The binder covers a patch of helices and flanking loops on the methylated-DNA--protein-cysteine methyltransferase of Prevotella, a DNA repair protein. On this surface, small glycine and alanine residues lie among aromatic and positively charged side chains.

Target sequence: MAKKQRSKNPIYYCLISALESPFFVAERNNKICGCGWQNTDYFDDFANCVLVQRNARPLLAEACKQLDEYFAGNRTQFDLPLLLEGTDFQRKAWTTLCNIPYGETVSYGEEARRMGMPKAVRAVGGANHANPIAIIVPCHRVIAASGKLCGYGGGVERKVKLLALEKAHKPQ

Starting minibinder, 66 residues: SEEREEMEEIMRILGSDMPLTKKELKLLKKAGKEVSDEKLKKRIKKTVKDDEEIMRQHPETKEFYQ

A model of the two together, with the target as the first chain:
Amino acid sequence: MAKKQRSKNPIYYCLISALESPFFVAERNNKICGCGWQNTDYFDDFANCVLVQRNARPLLAEACKQLDEYFAGNRTQFDLPLLLEGTDFQRKAWTTLCNIPYGETVSYGEEARRMGMPKAVRAVGGANHANPIAIIVPCHRVIAASGKLCGYGGGVERKVKLLALEKAHKPQ
Amino acid sequence: SEEREEMEEIMRILGSDMPLTKKELKLLKKAGKEVSDEKLKKRIKKTVKDDEEIMRQHPETKEFYQ
Repeated sequence: MAKKQRSKNPIYYCLISALESPFFVAERNNKICGCGWQNTDYFDDFANCVLVQRNARPLLAEACKQLDEYFAGNRTQFDLPLLLEGTDFQRKAWTTLCNIPYGETVSYGEEARRMGMPKAVRAVGGANHANPIAIIVPCHRVIAASGKLCGYGGGVERKVKLLALEKAHKPQ
Repeated sequence: SEEREEMEEIMRILGSDMPLTKKELKLLKKAGKEVSDEKLKKRIKKTVKDDEEIMRQHPETKEFYQ
């Protein structure tokens, strides 16, 4: 394929309210490629993409519905197609995050061990910070072994609220 | 004192599970040579060694370490 190719397919995003703040949800190629709070680094790669209403595209409408249910405490798992674009290391870390059950937490060291790279504790922290799909890829479920707050893209206060929400609604 | 503040910064860095900045890495390398507490010295050297090994094995992670 040496011929000139067209630009990548556009990214469409919409806005909802999550924890009383604007929260974006983005798709490309009929897969969710990003979400997070608009006033955070999550939005940096999406600010110049195509803003639409949440009902304008079927996948965004479904993703927003599932996120509304999650924040209401009525959803413990997401069923959405995801586009996880990143390095092999990042994708392995993000895939490992997706296996952390609702209402549970692990340490960065445990995430590193689960992905087969027990020495990669801080690099895993870096990959988690680069997570493009907040909530759905649950980087908020990873905490420091020391109990000190490590960075969460949505901020420490939101991380506390997410963990409390999940603990309060964890299935028996 | 400056020594107390530097030790507090070293302990903060060691307690964080986030990638070390270039400035933090330099501070830990200096501390690994100068700290007299042998257990702390080993912990500092291991932290630096592990991070550098991962960066060698997975060069794409270097961007996390600004």

At the outset, binder residues 13 to 20 meet the target around Tyr108 and Arg122, the binder's third helix lies against target Lys119 and Arg122, and its fourth helix covers target Phe89. Each mutant is compared with the parent sequence, meaning the best design up to that point. All structures and outcomes are computed rather than measured, and come from evaluating the interface in predicted complexes.

D17I is predicted to weaken binding. In the binder's loop, Asp17 rests against target Tyr108, Val121 and Ala144. Isoleucine keeps Tyr108 but trades the others for Cys150, while binder Met18 leaves target Gly125 and Cys150 for His129. The branched side chain may unsettle the way this loop sits.

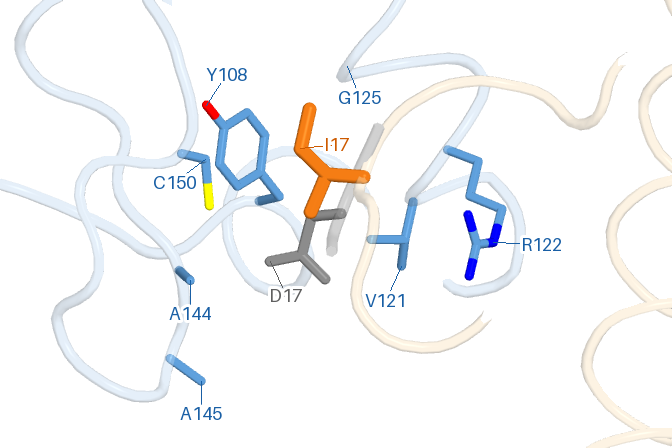
D17I near target Tyr108, Val121, Ala144 and Cys150, with the old side chain gray, the new one orange and target residues blue. These views use one predicted model apiece and draw its polar contacts as dashes; some don't hold up in repeat predictions, and the text doesn't count them.

D17Y/M18Q leaves predicted binding about the same, and the parent sequence stays. Tyrosine keeps the aspartate's partners and adds target Cys150, while glutamine exchanges methionine's packing for a hydrogen bond to the backbone of target Gly125. Binder Phe64, however, loses target Phe89, Ala123 and Ala127, so gains and losses may cancel.

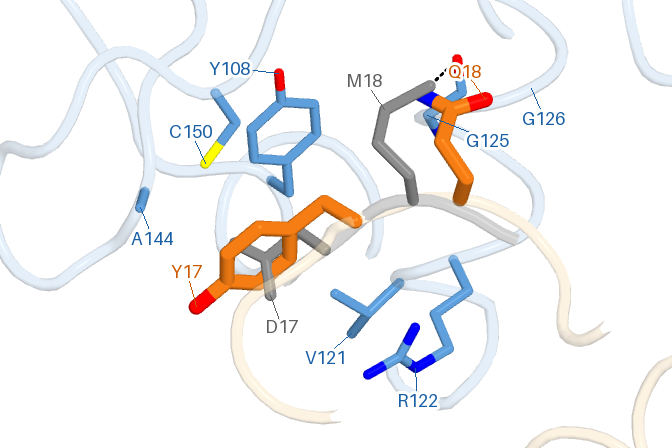
D17Y/M18Q with target Tyr108, Arg122, Gly125 and Cys150.

M18W is roughly neutral in the calculation and is not kept. The large indole reaches target Tyr108, His129 and Gly151 as well as Gly125 and Cys150, but this position's backbone hydrogen bond to target Arg122 disappears. Broader coverage alone brings no evident advantage.

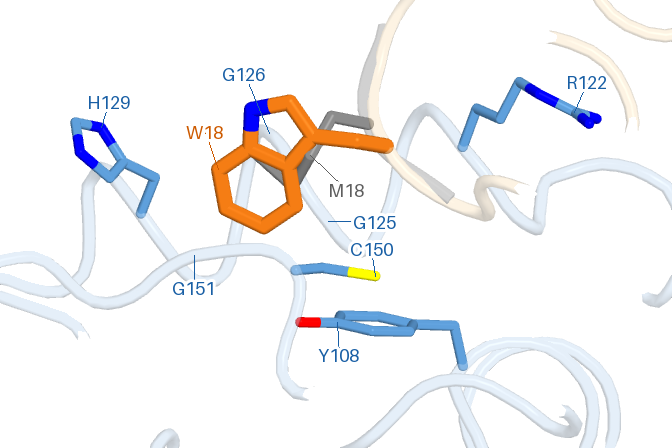
M18W among target Tyr108, Gly125, His129, Cys150 and Gly151.

F64L is predicted to bind much more weakly. From the binder's fourth helix, Phe64 lies across target Ala123, Gly126 and Ala127, beside Phe89 and Gln90. The leucine mutant cannot be placed reliably on the target. A flat ring plausibly covers these small residues better than a shorter, branched group.

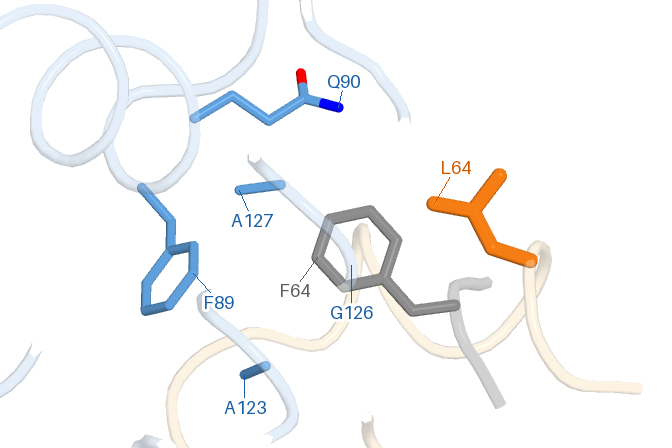
F64L laid onto the parent pose, with target Phe89, Ala123, Gly126 and Ala127.

E63N is expected to hurt. Binder Glu63 only grazes target Gln90, and the mutant yields no dependable complex, so the contacts do not explain the result. One possibility is that asparagine, a poorer helix former, destabilizes the fourth helix.

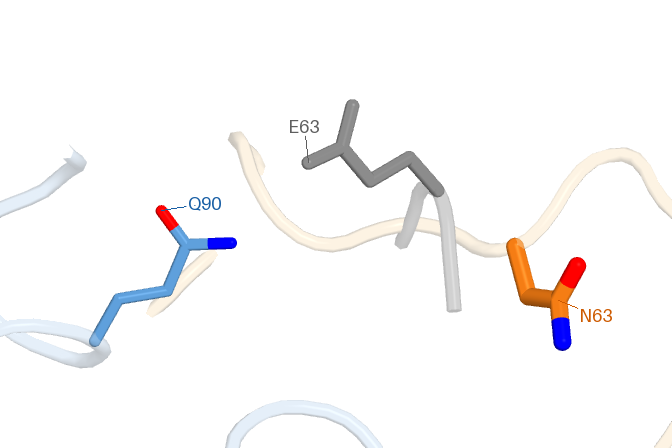
E63N superimposed on the parent pose beside target Gln90.

E60L is strongly disfavored by the calculation. Binder Glu60, also in the fourth helix, lies against target Thr87 and Phe89, and with leucine the binding arrangement becomes uncertain. The site may need glutamate's combination of a flexible stem and a polar tip.

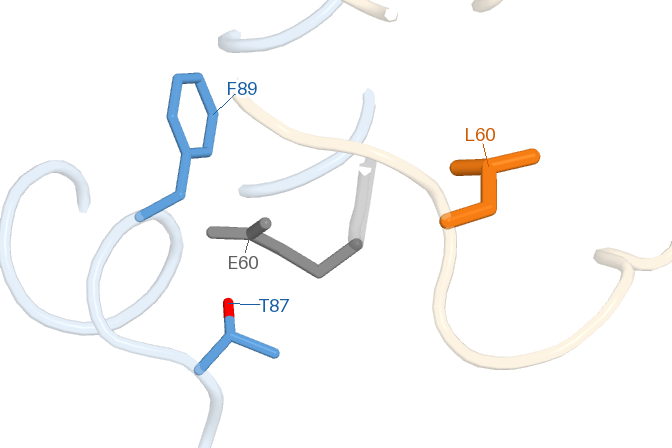
E60L laid onto the parent pose next to target Thr87 and Phe89.

F64I is predicted to weaken binding. It removes the ring that spans the target from Phe89 to Ala127, and no trustworthy pose emerges. Together with the leucine result, this suggests that hydrophobicity alone is insufficient at binder position 64.

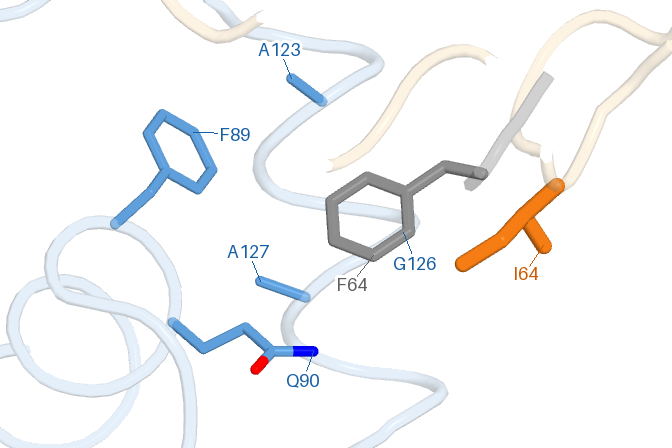
F64I overlaid on the parent pose, facing target Phe89, Gln90, Ala123 and Ala127.

L20P/F64Y is predicted to bind more tightly and becomes the parent sequence. Binder Tyr64 keeps a ring over target Ala123, Gly126 and Ala127 and forms a hydrogen bond to Gln90, though it loses Phe89. Binder Pro20 touches target Arg122 as leucine did, and may stiffen the loop. That arginine gains a salt bridge with binder Asp51 while losing backbone hydrogen bonds to binder Leu14 and Met18. Neither replacement is tested alone, so the credit cannot be divided.

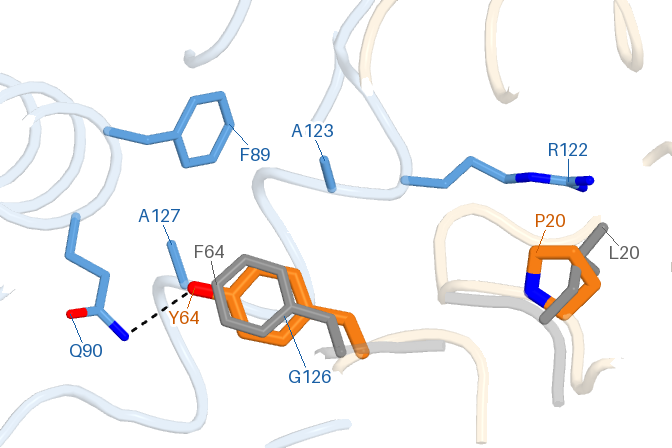
L20P/F64Y with target Gln90, Arg122, Ala123, Gly126 and Ala127.

D17K is disfavored by the calculation. In the new parent sequence, binder Asp17 touches target Tyr108 and Val121 and hydrogen-bonds to the backbone of Ala145. Lysine touches only Tyr108 and Cys150. Like isoleucine, it gives up the target loop carrying Ala144 and Ala145, which may be the shared cost.

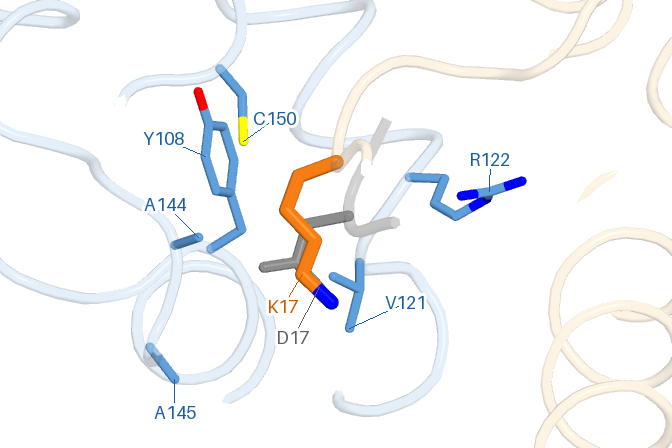
D17K beside target Tyr108, Val121, Ala145 and Cys150.

Y64N is predicted to weaken binding greatly. Tyrosine supplies both packing on the target helix and a hydrogen bond to target Gln90, whereas the asparagine mutant has no reliable placement. A small amide can form hydrogen bonds, but probably lacks the reach and area needed here.

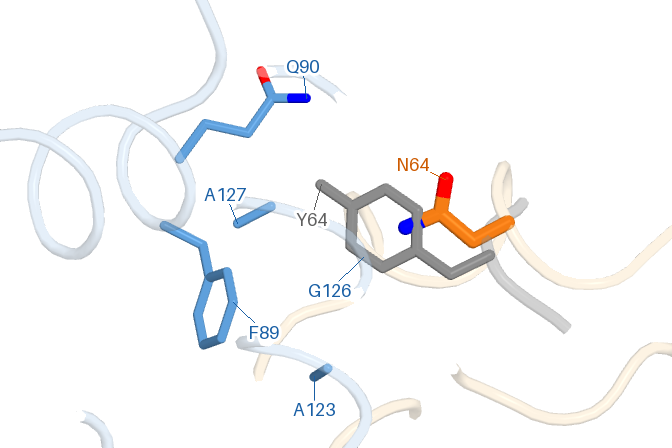
Y64N facing target Gln90, Ala123, Gly126 and Ala127.

I54L is expected to hurt substantially. Ile54, in the binder's third helix, sits against target Lys119 and Ala120. Leucine has the same size but branches farther from the backbone, and the modelled complex becomes unreliable. Shape therefore seems to matter at this contact.

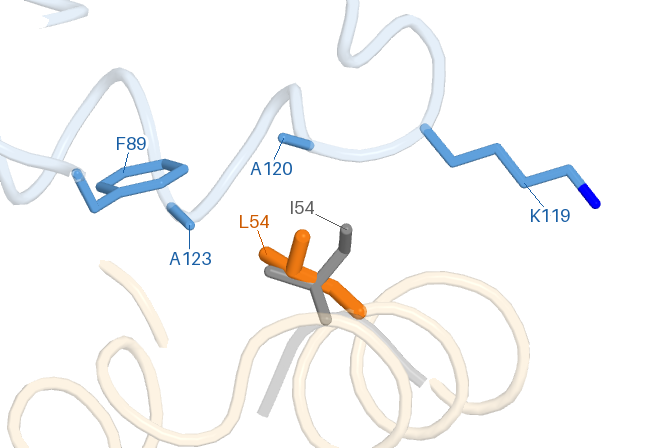
I54L near target Phe89, Lys119, Ala120 and Ala123.

D51L/E60D is predicted to bind far more weakly. Leucine cannot make the salt bridge from binder position 51 to target Arg122, and aspartate shortens the side chain facing target Thr87 and Phe89. No credible pose results, and either replacement could be responsible.

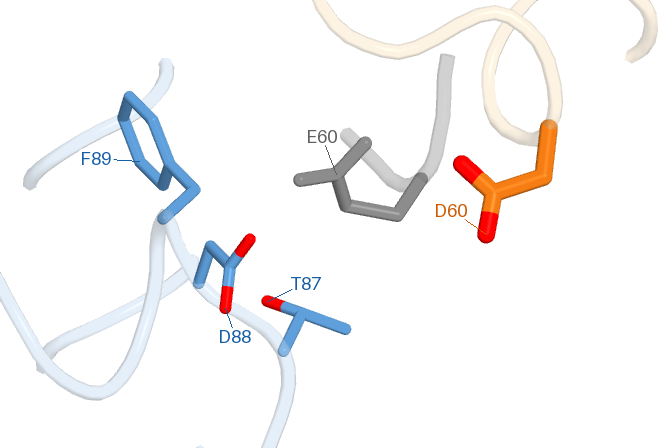
The E60D replacement laid onto the parent pose, with target Thr87, Asp88 and Phe89.

D50K/D51E is heavily disfavored by the calculation. Binder Asp50 adjoins target Lys119, where a lysine could be repelled, and the extra length of glutamate could misalign the salt bridge from binder position 51 to target Arg122. Both explanations are tentative, since the replacements come together and the mutant's position is uncertain.

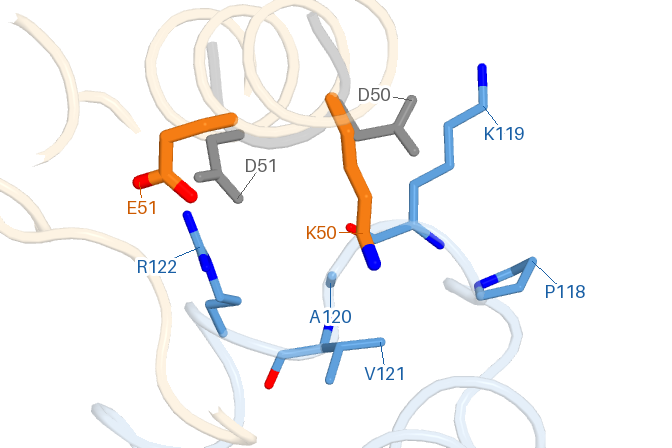
D50K/D51E superimposed on the parent pose, with target Lys119 and Arg122.

I54V is predicted to strengthen binding and is carried forward. Valine retains target Lys119 and Ala120 with one carbon fewer. It branches next to the backbone, as isoleucine does and leucine does not, so a compact β-branched group may fit best. Elsewhere, binder Asp17 loses target Val121 and Ala145, and binder Met18 loses target Tyr108, so the contacts themselves do not account for the gain.

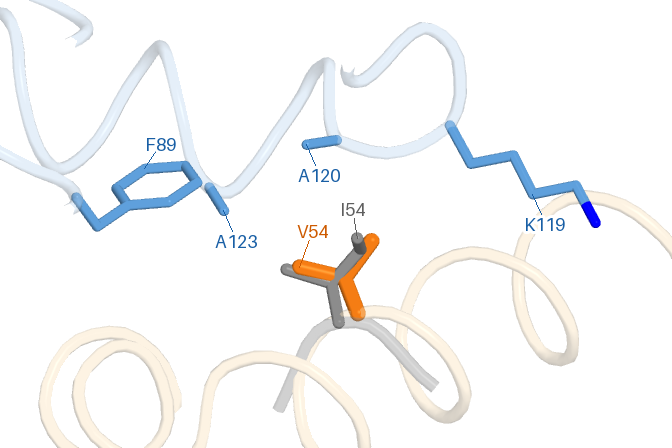
I54V alongside target Phe89, Lys119, Ala120 and Ala123.

P20Y/E60V is expected to hurt severely. A bulky aromatic replaces the binder proline beside target Arg122, and a short nonpolar group replaces the glutamate on target Thr87 and Phe89. The new contacts cannot be established. The outcome echoes E60L, although the loop replacement may also contribute.

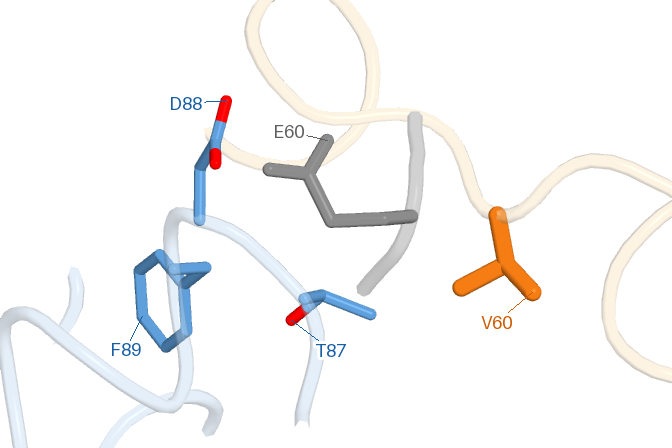
The E60V replacement overlaid on the parent pose near target Thr87, Asp88 and Phe89.

M18W/D51Q is predicted to bind much more weakly. Binder Met18 now touches target Gly125 and His129, and binder Asp51 pairs with target Arg122, but the mutant has no well-defined pose. Because M18W was neutral earlier, the lost charge at position 51 is the likelier cause, though the parent sequence has since changed.

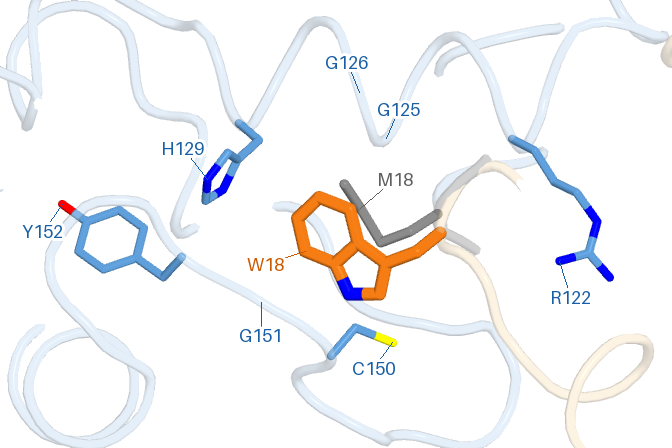
The M18W replacement with target Arg122, Gly125, His129 and Cys150.

D17P is favored by the calculation and joins the parent sequence. Proline preserves the aspartate's current contacts with target Tyr108 and Ala144 and adds Cys150. Isoleucine and lysine reached Cys150 without Ala144. Tyrosine held both in a neutral double mutant, so proline's restraint of the binder backbone may be part of the benefit.

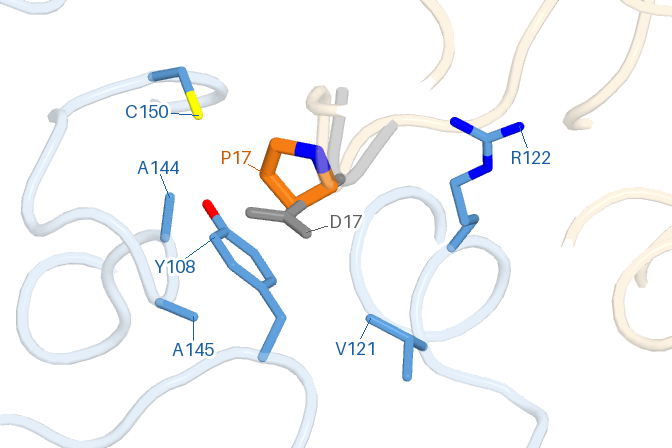
D17P among target Tyr108, Ala144 and Cys150.

E60D/T61V is predicted to weaken binding sharply. Binder Asp60 forms hydrogen bonds to target Thr87 and the backbone of Phe89, but gives up glutamate's packing against Phe89. Binder Val61 keeps threonine's contacts with target Phe89 and Ala123, without the hydroxyl. Farther away, binder Pro17 loses target Ala144 and binder Met18 loses target Gly151. The new hydrogen bonds may come at the expense of the overall fit, though neither replacement can be singled out.

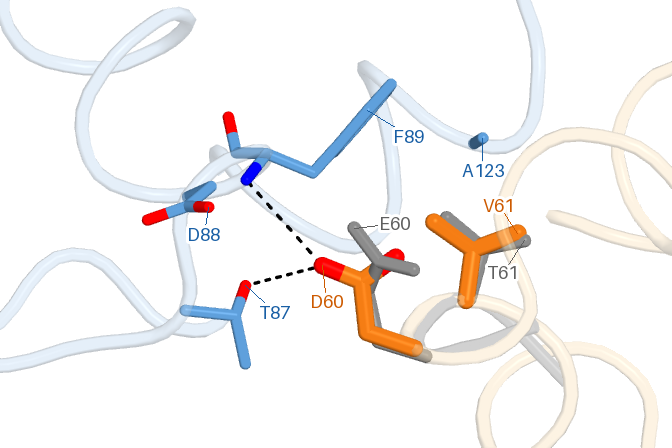
E60D/T61V with target Thr87, Asp88, Phe89 and Ala123.

The best design overall is D17P/L20P/I54V/F64Y. It is predicted to bind far more tightly than the starting design, and its interface is modelled with confidence.

Final sequence: SEEREEMEEIMRILGSPMPPTKKELKLLKKAGKEVSDEKLKKRIKKTVKDDEEVMRQHPETKEYYQ

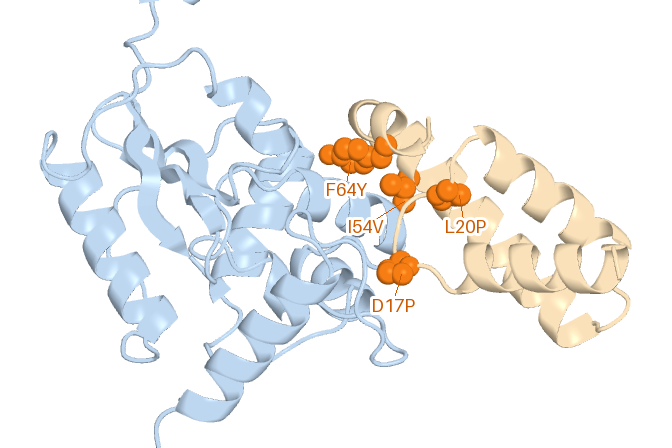
The whole final complex, with the target pale blue, the binder pale orange and side chains that differ from the start as orange spheres.

The predictions favor a binder that surrounds target Arg122 and covers the small residues that follow it. In the best design, that arginine makes hydrogen bonds to the backbone of binder Ile13 and Ser16, rests against binder Pro19 and Pro20, and forms a salt bridge with binder Asp51. Binder position 64 calls for an aromatic ring over target Ala123, Gly126 and Ala127, with tyrosine also able to bond to Gln90. Proline is preferred at binder position 17, against target Tyr108, Ala144 and Cys150, and valine at position 54, against target Lys119 and Ala120. Glutamate is best retained at binder position 60, beside target Phe89, and binder Asp50 and Glu53 offer complementary charge to target Lys119.

The calculations argue against nonaromatic residues at binder position 64, leucine at 54 or 60, isoleucine or lysine at 17, and asparagine at 63. Every mutant that alters binder Asp51 or Glu60 is strongly disfavored, although most carry a second replacement. Across this surface, suitable shape and charge appear to matter more than additional contacts.